Editing a minibinder against ScpB

Our target is ScpB, a subunit of the SMC-Scp complex from Leptotrichiaceae: MKSDLEAILFISKESISLLELSSFFKVNEDEMKKVIEELVLEYKDKGINVCFENDEVFLKTNALKGEVIKNFFTPELKLRKLSKSAFEVLAVIAYKGPITKSEIEEIRSSGADHIIPILLEKKLIYVSGKKKALGNPNLYEVTQDFYAYLGIKDKEELLEFDKSNWLVKRKDEDENK

Our starting design is a 72-residue minibinder with three helices: DKILERFAIMVILLLLIITAMKNPEEKKEYIEFLEEVFEEFEEKIKKSGDKESFKKFKKMMERAKEIVEELQ

In silico complex, binder last:
């Protein structure tokens, strides 16, 4: 069971629910959790980790390996070849995500139909869910690789950089300079 | 449409990229891209006719230039 799970996770490219796994292996959820948690522990110090979050199981690279991965691949800077409009859409998603296409277009007062597929193809953004609204539109977020490329962990570090160095400032911050 | 906010988020992202960039030639390319963003948004904000937005834009642009100089 455990080694079968490893193989399934390696091939999947996406997270797999606890319910799907327990149904497939024909075990109750407590038995499935036990196997998953054993696998998480076994991969704790390896170059890849097994993650179990929100009843979803997936693989990711070990967070401590980000620098060696970045240095080995000398990340080809996919951002260099973006148009200014594509870069603006990417920036909107980075700051405002999770966000729908309509919401991006409202902020920009311009269409994003031809830009979003480009950002998806370059793996700079992904569909992170669907909004509970008419039509259930896709929600977009920047990828974990996008954050790693910038040398930050998440959106909170992006916002902290903004506060520390830069100036879509509140009025009182302007006055103190 | 919040043109000043759009400018700010583009600039912040470019400054992070420039900060993270170790290769001098790639860093120079992103600095040039940032300068193109300055020129484009300056023209857009001038066309809006909003003097307070333009004043704020100029302060943001000058601050960004200071940060770039510190990174070089």
């Amino acid at each position: 069971m455990k080694s079968d799970l490893e193989a399934i996770l390696f091939i999947s490219k996406e997270s797999i629910s606890l319910l799907e796994l327990s149904s497939f292996f024909k075990v109750n959820e407590d038995e499935m959790k036990k196997v998953i948690e054993e696998l998480v522990l076994e991969y704790k110090d390896k170059g890849i980790n097994v993650c179990f979050e929100n009843d979803e199981v997936f693989l990711k690279t070990n967070a401590l390996k980000g620098e060696v991965i970045k240095n080995f691949f000398t990340p080809e800077l996919k951002l260099r070849k973006l148009s200014k409009s594509a870069f603006e859409v990417l920036a909107v998603i980075a700051y405002k995500g999770p966000i729908t296409k309509s919401e991006i277009e409202e902020i920009r007062s311009s269409g994003a139909d031809h830009i979003i597929p480009i950002l998806l193809e370059k793996k700079l953004i992904y569909v992170s869910g669907k909004k509970k609204a008419l039509g259930n539109p896709n929600l977009y977020e920047v990828t974990q690789d996008f954050y790693a490329y910038l040398g930050i962990k998440d959106k909170e570090e992006l916002l902290e950089f903004d506060k520390s160095n830069w100036l879509v400032k509140r009025k009182d911050e302007d006055e103190n300079k | 449409d919040k043109i000043l906010e759009r400018f700010a988020i583009m600039v912040i992202l470019l400054l992070l990229i420039i900060t993270a960039m170790k290769n001098p030639e790639e860093k120079k390319e992103y600095i040039e891209f940032l300068e193109e963003v300055f020129e484009e948004f300056e023209e857009k904000i001038k066309k809006s006719g909003d003097k307070e937005s333009f004043k704020k834009f100029k302060k943001m642009m000058e601050r960004a230039k200071e940060i770039v100089e510190e990174l070089q």

Let's look at the site. The binder's first helix lies along a hydrophobic surface formed by target residues including F87, A91, V92, Y95, L150 and F161. Its second helix meets the target's R80 and K84, and its third reaches the area around target N165. Salt bridges run to the target's R80, K84, E88 and K96.

Every structure and outcome here comes from a prediction model, not a measurement, and real binding may differ. We compare each step with the baseline, the best design so far.

1. We begin with L13N and L14F in the first helix, which in this model appear to leave the binder far worse at binding. Both leucines rest against target F87, and L13 also reaches target A91 and F146. After the edits, the binder cannot be placed reliably. Burying a polar asparagine is a likely cost, though the bulkier phenylalanine may contribute. We keep the starting design.

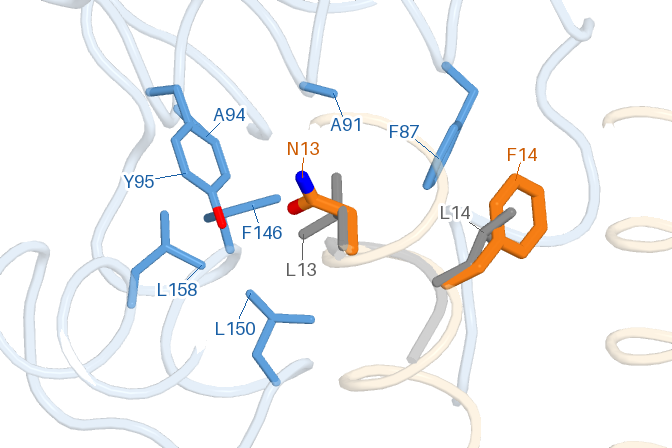
L13N and L14F near target F87, A91 and F146, with old side chains in gray, new ones in orange and target residues in blue. Dashes in these pictures mark polar contacts in a single prediction; a bond that most other predictions lack is treated as absent in the text.

2. Due to D1Q and E36Y, the predicted interaction is undermined. Binder position 1 has no lasting contact either way. E36, on the second helix, forms a salt bridge with target K84, while the uncharged tyrosine finds no steady partner. Losing that charge pair is the likelier explanation, and the baseline stays.

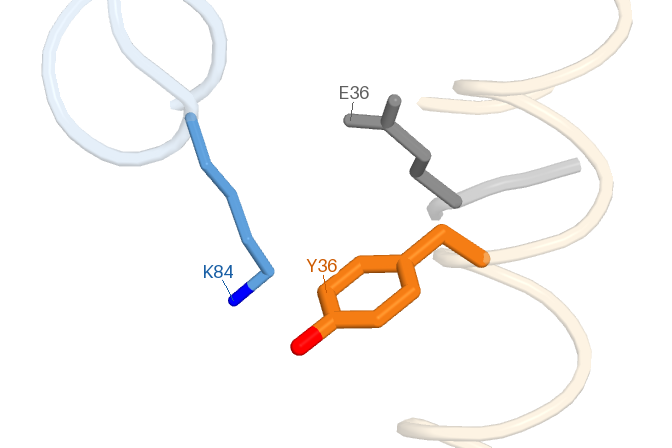
E36Y beside target K84.

3. For R6Y with L14D, the model reports severely impaired binding. In the baseline, the first helix's R6 pairs with target E88 and lies against target I107 and R108. The edited binder has no dependable position to inspect. Removing that positive charge and putting an aspartate beside target F87 could each do harm, and we keep neither edit.

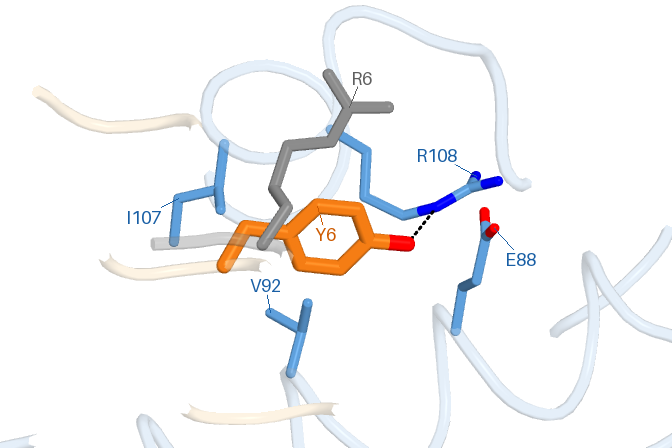
R6Y with target E88, V92, I107 and R108.

4. When D1S and R6L enter the baseline, predicted binding is greatly weakened. Leucine holds none of the arginine's contacts with target E88, I107 and R108, and the binder docks differently. Since binder position 1 again makes no steady contact, suspicion falls on R6L. The baseline stands.

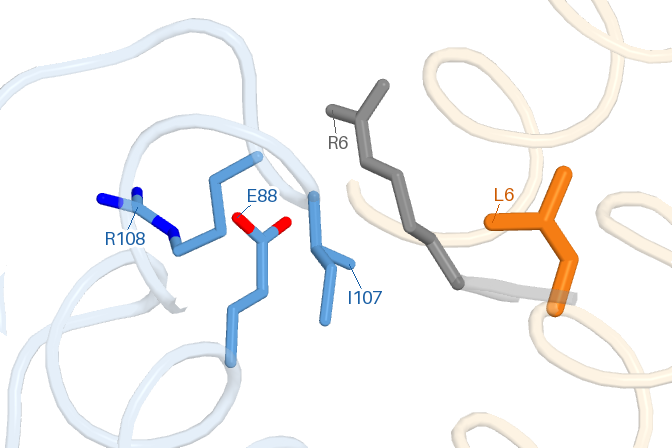
R6L with target E88, I107 and R108.

5. If the binder undergoes R6K and F33V, its complex is expected to form less readily. Lysine keeps the charge, but here it hydrogen bonds to the backbone of target I107 instead of pairing with target E88. On the second helix, F33 covers target K84 and F87, whereas the smaller valine only grazes K84. Either loss could matter, and we discard both edits.

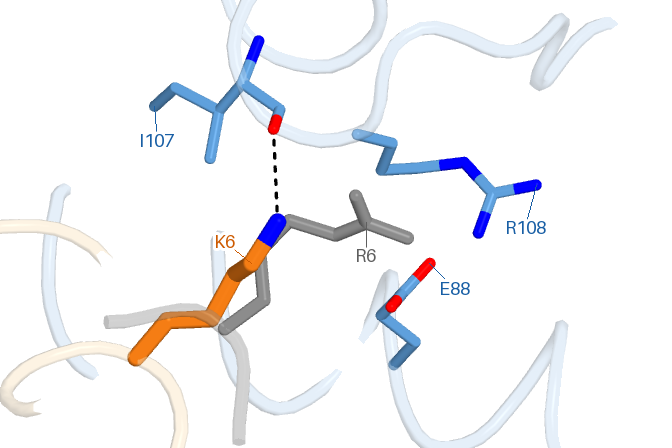
R6K alongside target E88, I107 and R108.

6. In this model, R6S and L15F appear to make the binder worse at binding. Serine seems too short to replace arginine, only brushing target E88 and I107. Further along the first helix, position 15 trades target F161 for W166. We stay with the starting design.

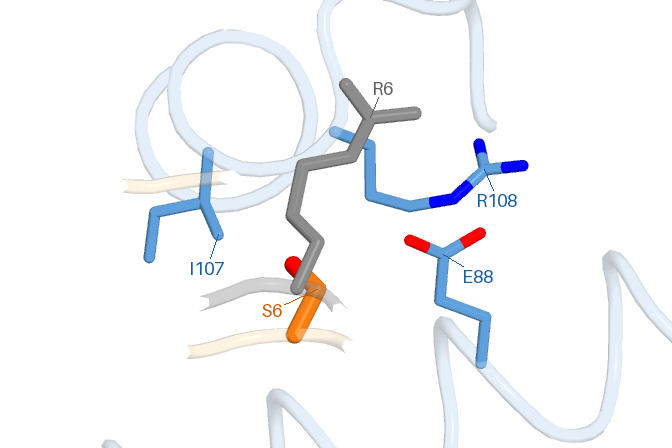
R6S near target E88, I107 and R108.

7. With A8G and A20N, the modelled interaction is reinforced. Near the end of the first helix, asparagine keeps alanine's contact with target L150 and adds a hydrogen bond to its backbone. Loops often leave backbone groups free for such bonds, so this plausibly helps, though we cannot separate the edits. Glycine gives up a contact with target V168, and binder E40 now pairs with target K84. Both edits enter the baseline.

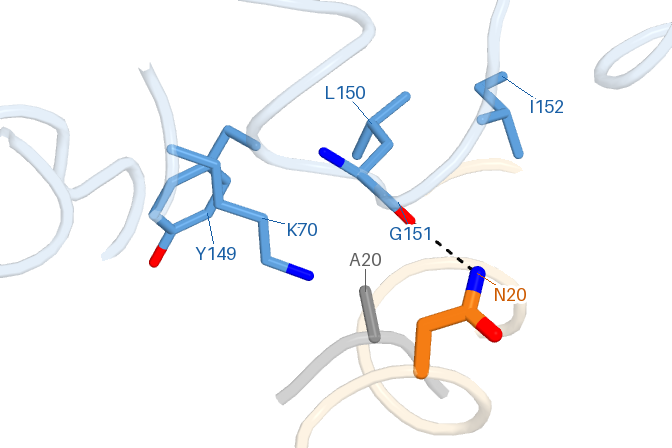
A20N beside target Y149, L150, G151 and I152.

8. The prediction for R6H with I12F is sharply impaired binding. Histidine loses the salt bridge to target E88 and only skims target V92, I107 and R108. Binder I12 sits against target F161 and D162, while the larger phenylalanine meets target Y95, F161, K163 and W166. The binder shifts, perhaps from losing an anchor while accommodating a ring. We drop both edits.

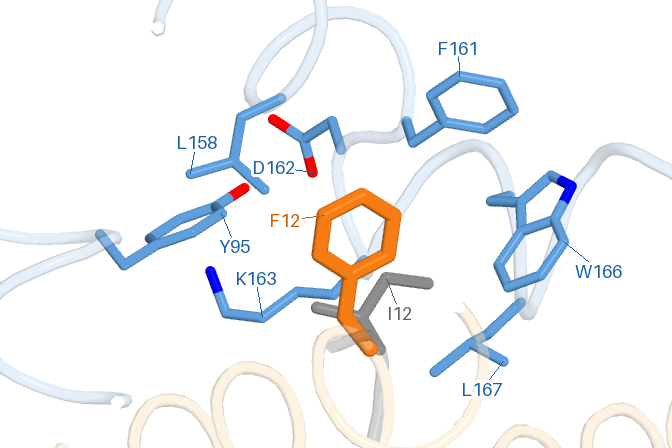
I12F among target Y95, F161, D162, K163 and W166.

9. When we introduce R6K and I17D, computed binding is much weaker. This time lysine does pair with target E88, although it misses target R108. In the first helix, I17 nestles among target L79, F87 and L150; aspartate loses F87 and puts a charge between the two leucines. Stripping water from that charge probably adds a substantial cost. The baseline is unchanged.

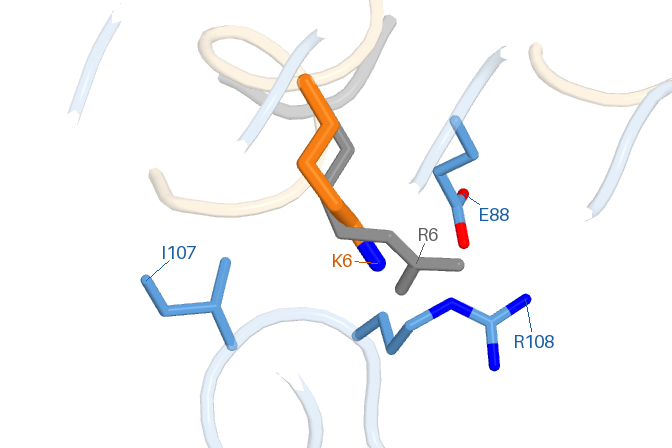
R6K with target E88, I107 and R108.

10. With M10Y and L16M, both in the first helix, the complex is predicted to form less readily. Tyrosine retains target F87 and E88 and adds a hydrogen bond to the backbone of target K84. Methionine at 16 exchanges target L150 for L158. Meanwhile, binder R6 and I9 lose their packing against target E88 and V92 respectively, so the larger ring may be unsettling its neighbors. We keep neither edit.

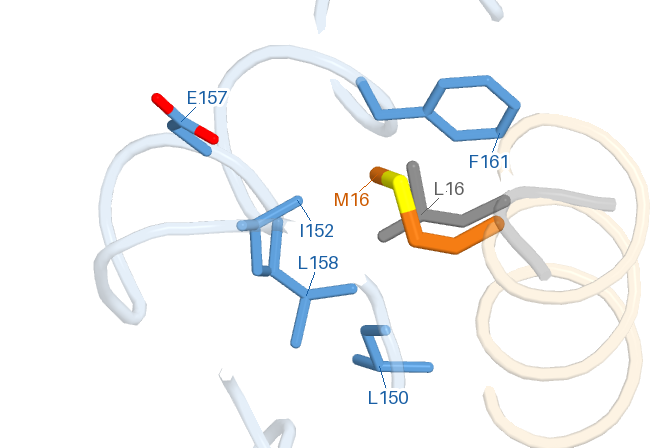
L16M among target L150, I152, L158 and F161.

11. In this model, M21Q and E40F appear to leave binding about the same. M21, in a binder loop, scarcely reaches target Y149, and glutamine has no regular contact. On the second helix, phenylalanine still leans on target K84 without the glutamate's salt bridge, suggesting that this particular bridge is dispensable. We retain the baseline.

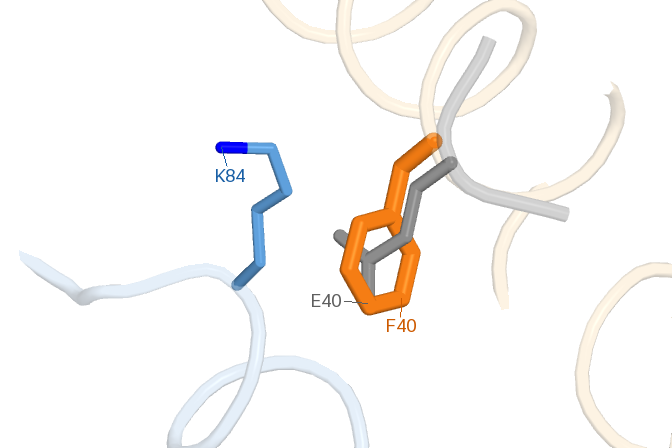
E40F beside target K84.

12. Due to L16F and N20Y, the computed interaction is undermined. Phenylalanine keeps the leucine's contacts with target L150, I152 and F161 and adds target L158. Tyrosine, however, loses the hydrogen bond to the backbone of target L150 and hardly meets that residue. The missing bond or crowding by two rings could be responsible, and both edits are set aside.

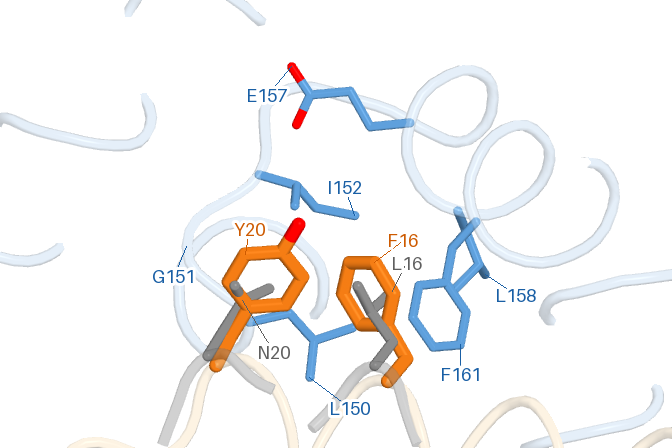
L16F and N20Y near target L150, I152, L158 and F161.

13. For M10T with E40D, the model reports improved binding. Threonine stays against target F87 but releases target E88, which binder F41 now contacts. Aspartate still touches target K84, though the salt bridges to it from binder positions 36 and 40 both disappear. Smaller side chains may let the second helix settle better, but the contacts don't clearly explain the gain. We carry both edits forward.

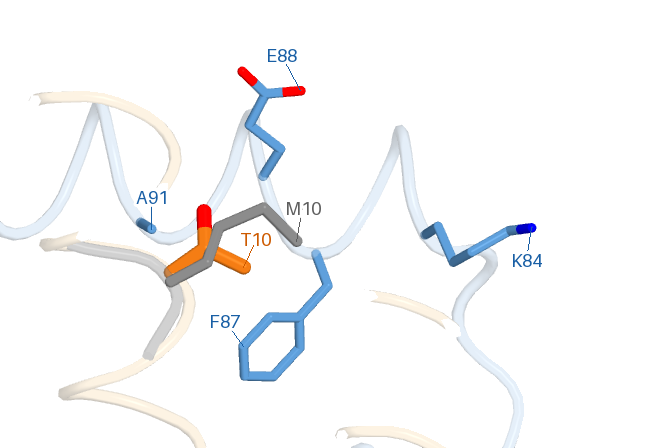
M10T with target K84, F87, E88 and A91.

14. When I9Q and E29F go into this baseline, predicted binding is weakened. The first helix's I9 fits against target A91, V92 and Y95, and the polar glutamine retains only Y95. On the second helix, phenylalanine lies against target R80 but cannot reproduce the glutamate's salt bridge. Each seems a poorer chemical match, and neither is kept.

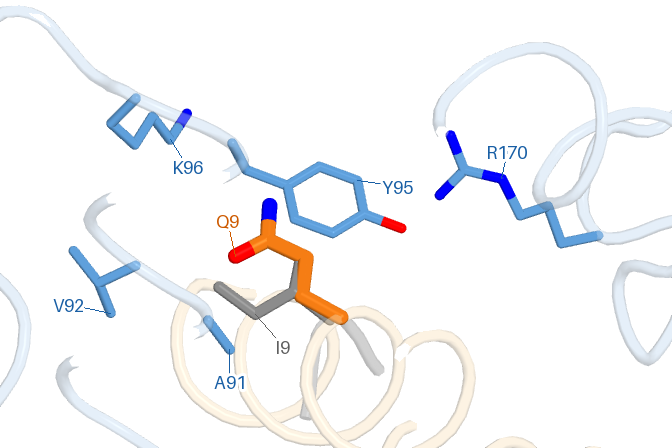
I9Q near target A91, V92, Y95 and K96.

15. If the binder takes on E5D and I67T, its complex is expected to form less readily. Aspartate, one carbon shorter than glutamate, loses the first helix's salt bridge to target K96, which suggests that reach matters. On the third helix, threonine replaces packing against target N165 with a hydrogen bond. Binder E29 also loses its bridge to target R80. The baseline holds.

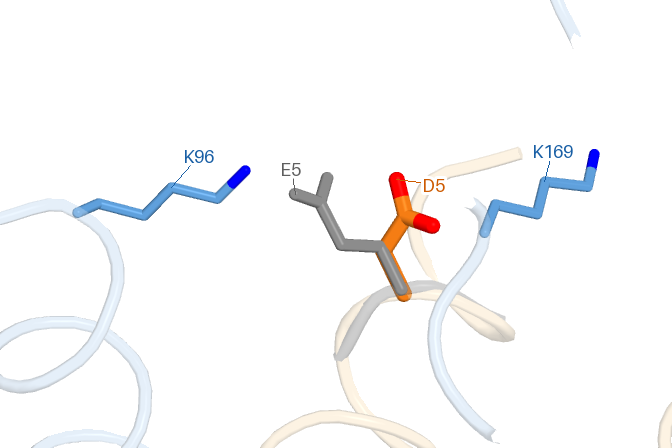
E5D with target K96 and K169.

16. In this model, L13W and K56N appear to leave the binder far worse at binding. Tryptophan keeps the leucine's partners, adds target A94 and L150, and hydrogen bonds to the backbone of target A91. Yet binder L16, T19 and F41 lose contacts, so the ring may be too large. On the third helix, asparagine also forfeits the lysine's salt bridge to target E173. We discard the pair.

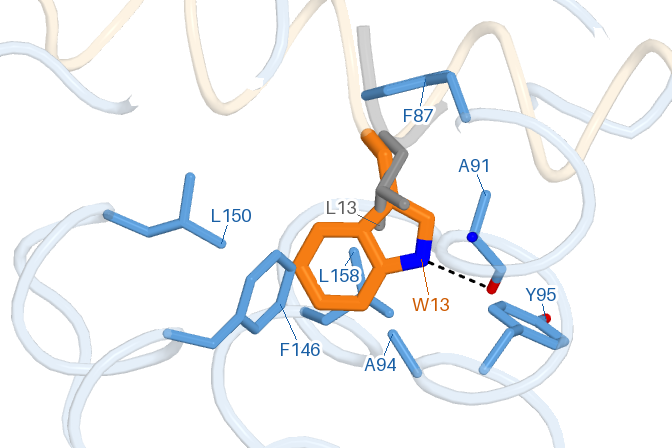
L13W among target F87, A91, A94, F146, L150 and L158.

17. The model's verdict on R6Y with I12F is heavily impaired binding. Tyrosine still lies against target I107 and R108 but cannot form a salt bridge with target E88. Phenylalanine leaves target F161 for Y95 and W166, while binder I9, L13 and L16 each lose a hydrophobic partner. The first helix probably sits less snugly, and we keep the baseline.

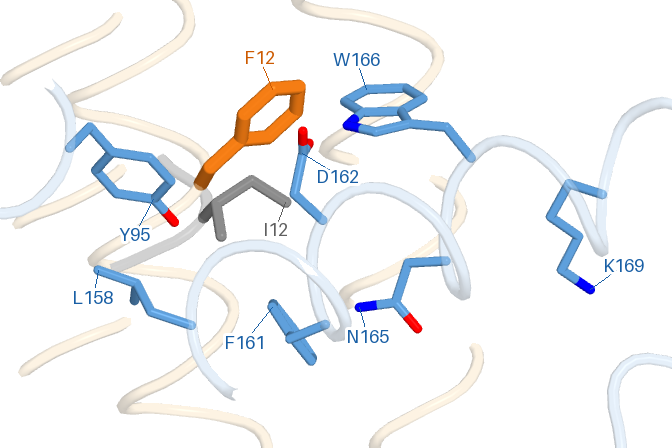
I12F near target Y95, F161, D162 and W166.

18. When E36L and V37P are introduced, modelled binding is greatly weakened. Both positions go from grazing target K84 to making backbone hydrogen bonds with it, which hardly explains the decline. Proline, lacking a backbone NH, may distort the second helix. Binder D40 does lose target K84, and binder L13 and L16 lose target L158. Neither edit is kept.

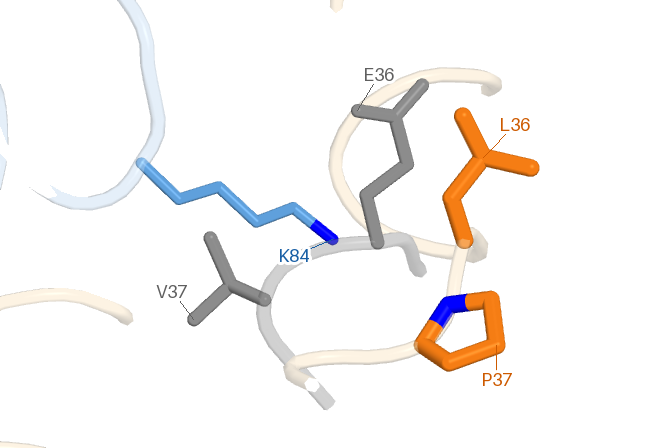
E36L and V37P beside target K84.

Our best design therefore carries A8G, M10T, A20N and E40D, and is predicted to bind far better than the start, with a confidently modelled interface: DKILERFGITVILLLLIITNMKNPEEKKEYIEFLEEVFEDFEEKIKKSGDKESFKKFKKMMERAKEIVEELQ

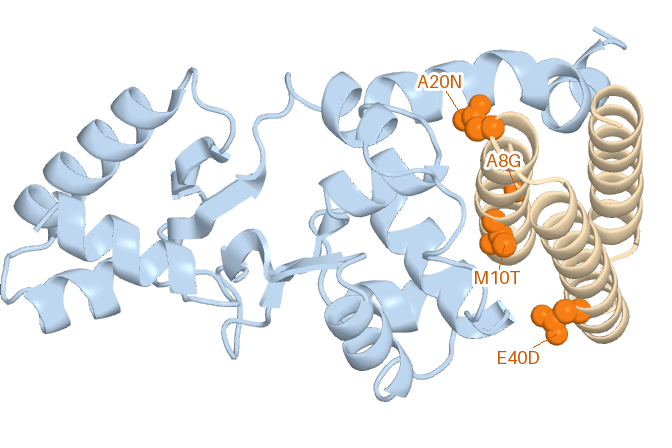
The final complex, with the target in pale blue, the binder in pale orange and side chains that differ from the start as orange spheres.

So what does this target want? The edits come in pairs, so lessons about single positions remain inferences. The predictions favor medium-sized hydrophobic side chains along the binder's first helix, at I9, I12, L13, L14, L16 and I17, facing the target surface around F87, A91, L150 and F161. On the second helix, they favor keeping the aromatic F33 against target K84 and F87.

Around that core, they favor polar side chains with the right reach. Arginine at binder position 6 is the clearest case: it pairs with target E88 while lying along target I107 and R108, and every design replacing it fares worse. Binder E5, E29 and K56 complement target K96, R80 and E173 respectively, and binder N20 hydrogen bonds to the backbone of target L150. The compact T10 and D40 are favored together on the binder, with no salt bridge to target K84 apparently needed.

Finally, the predictions argue against polar or charged residues in the hydrophobic core, larger rings at binder positions 12 and 13, and proline within the second helix. A side chain that touches more of the target can still belong to a design with weaker predicted binding, so always check what its neighbors lose.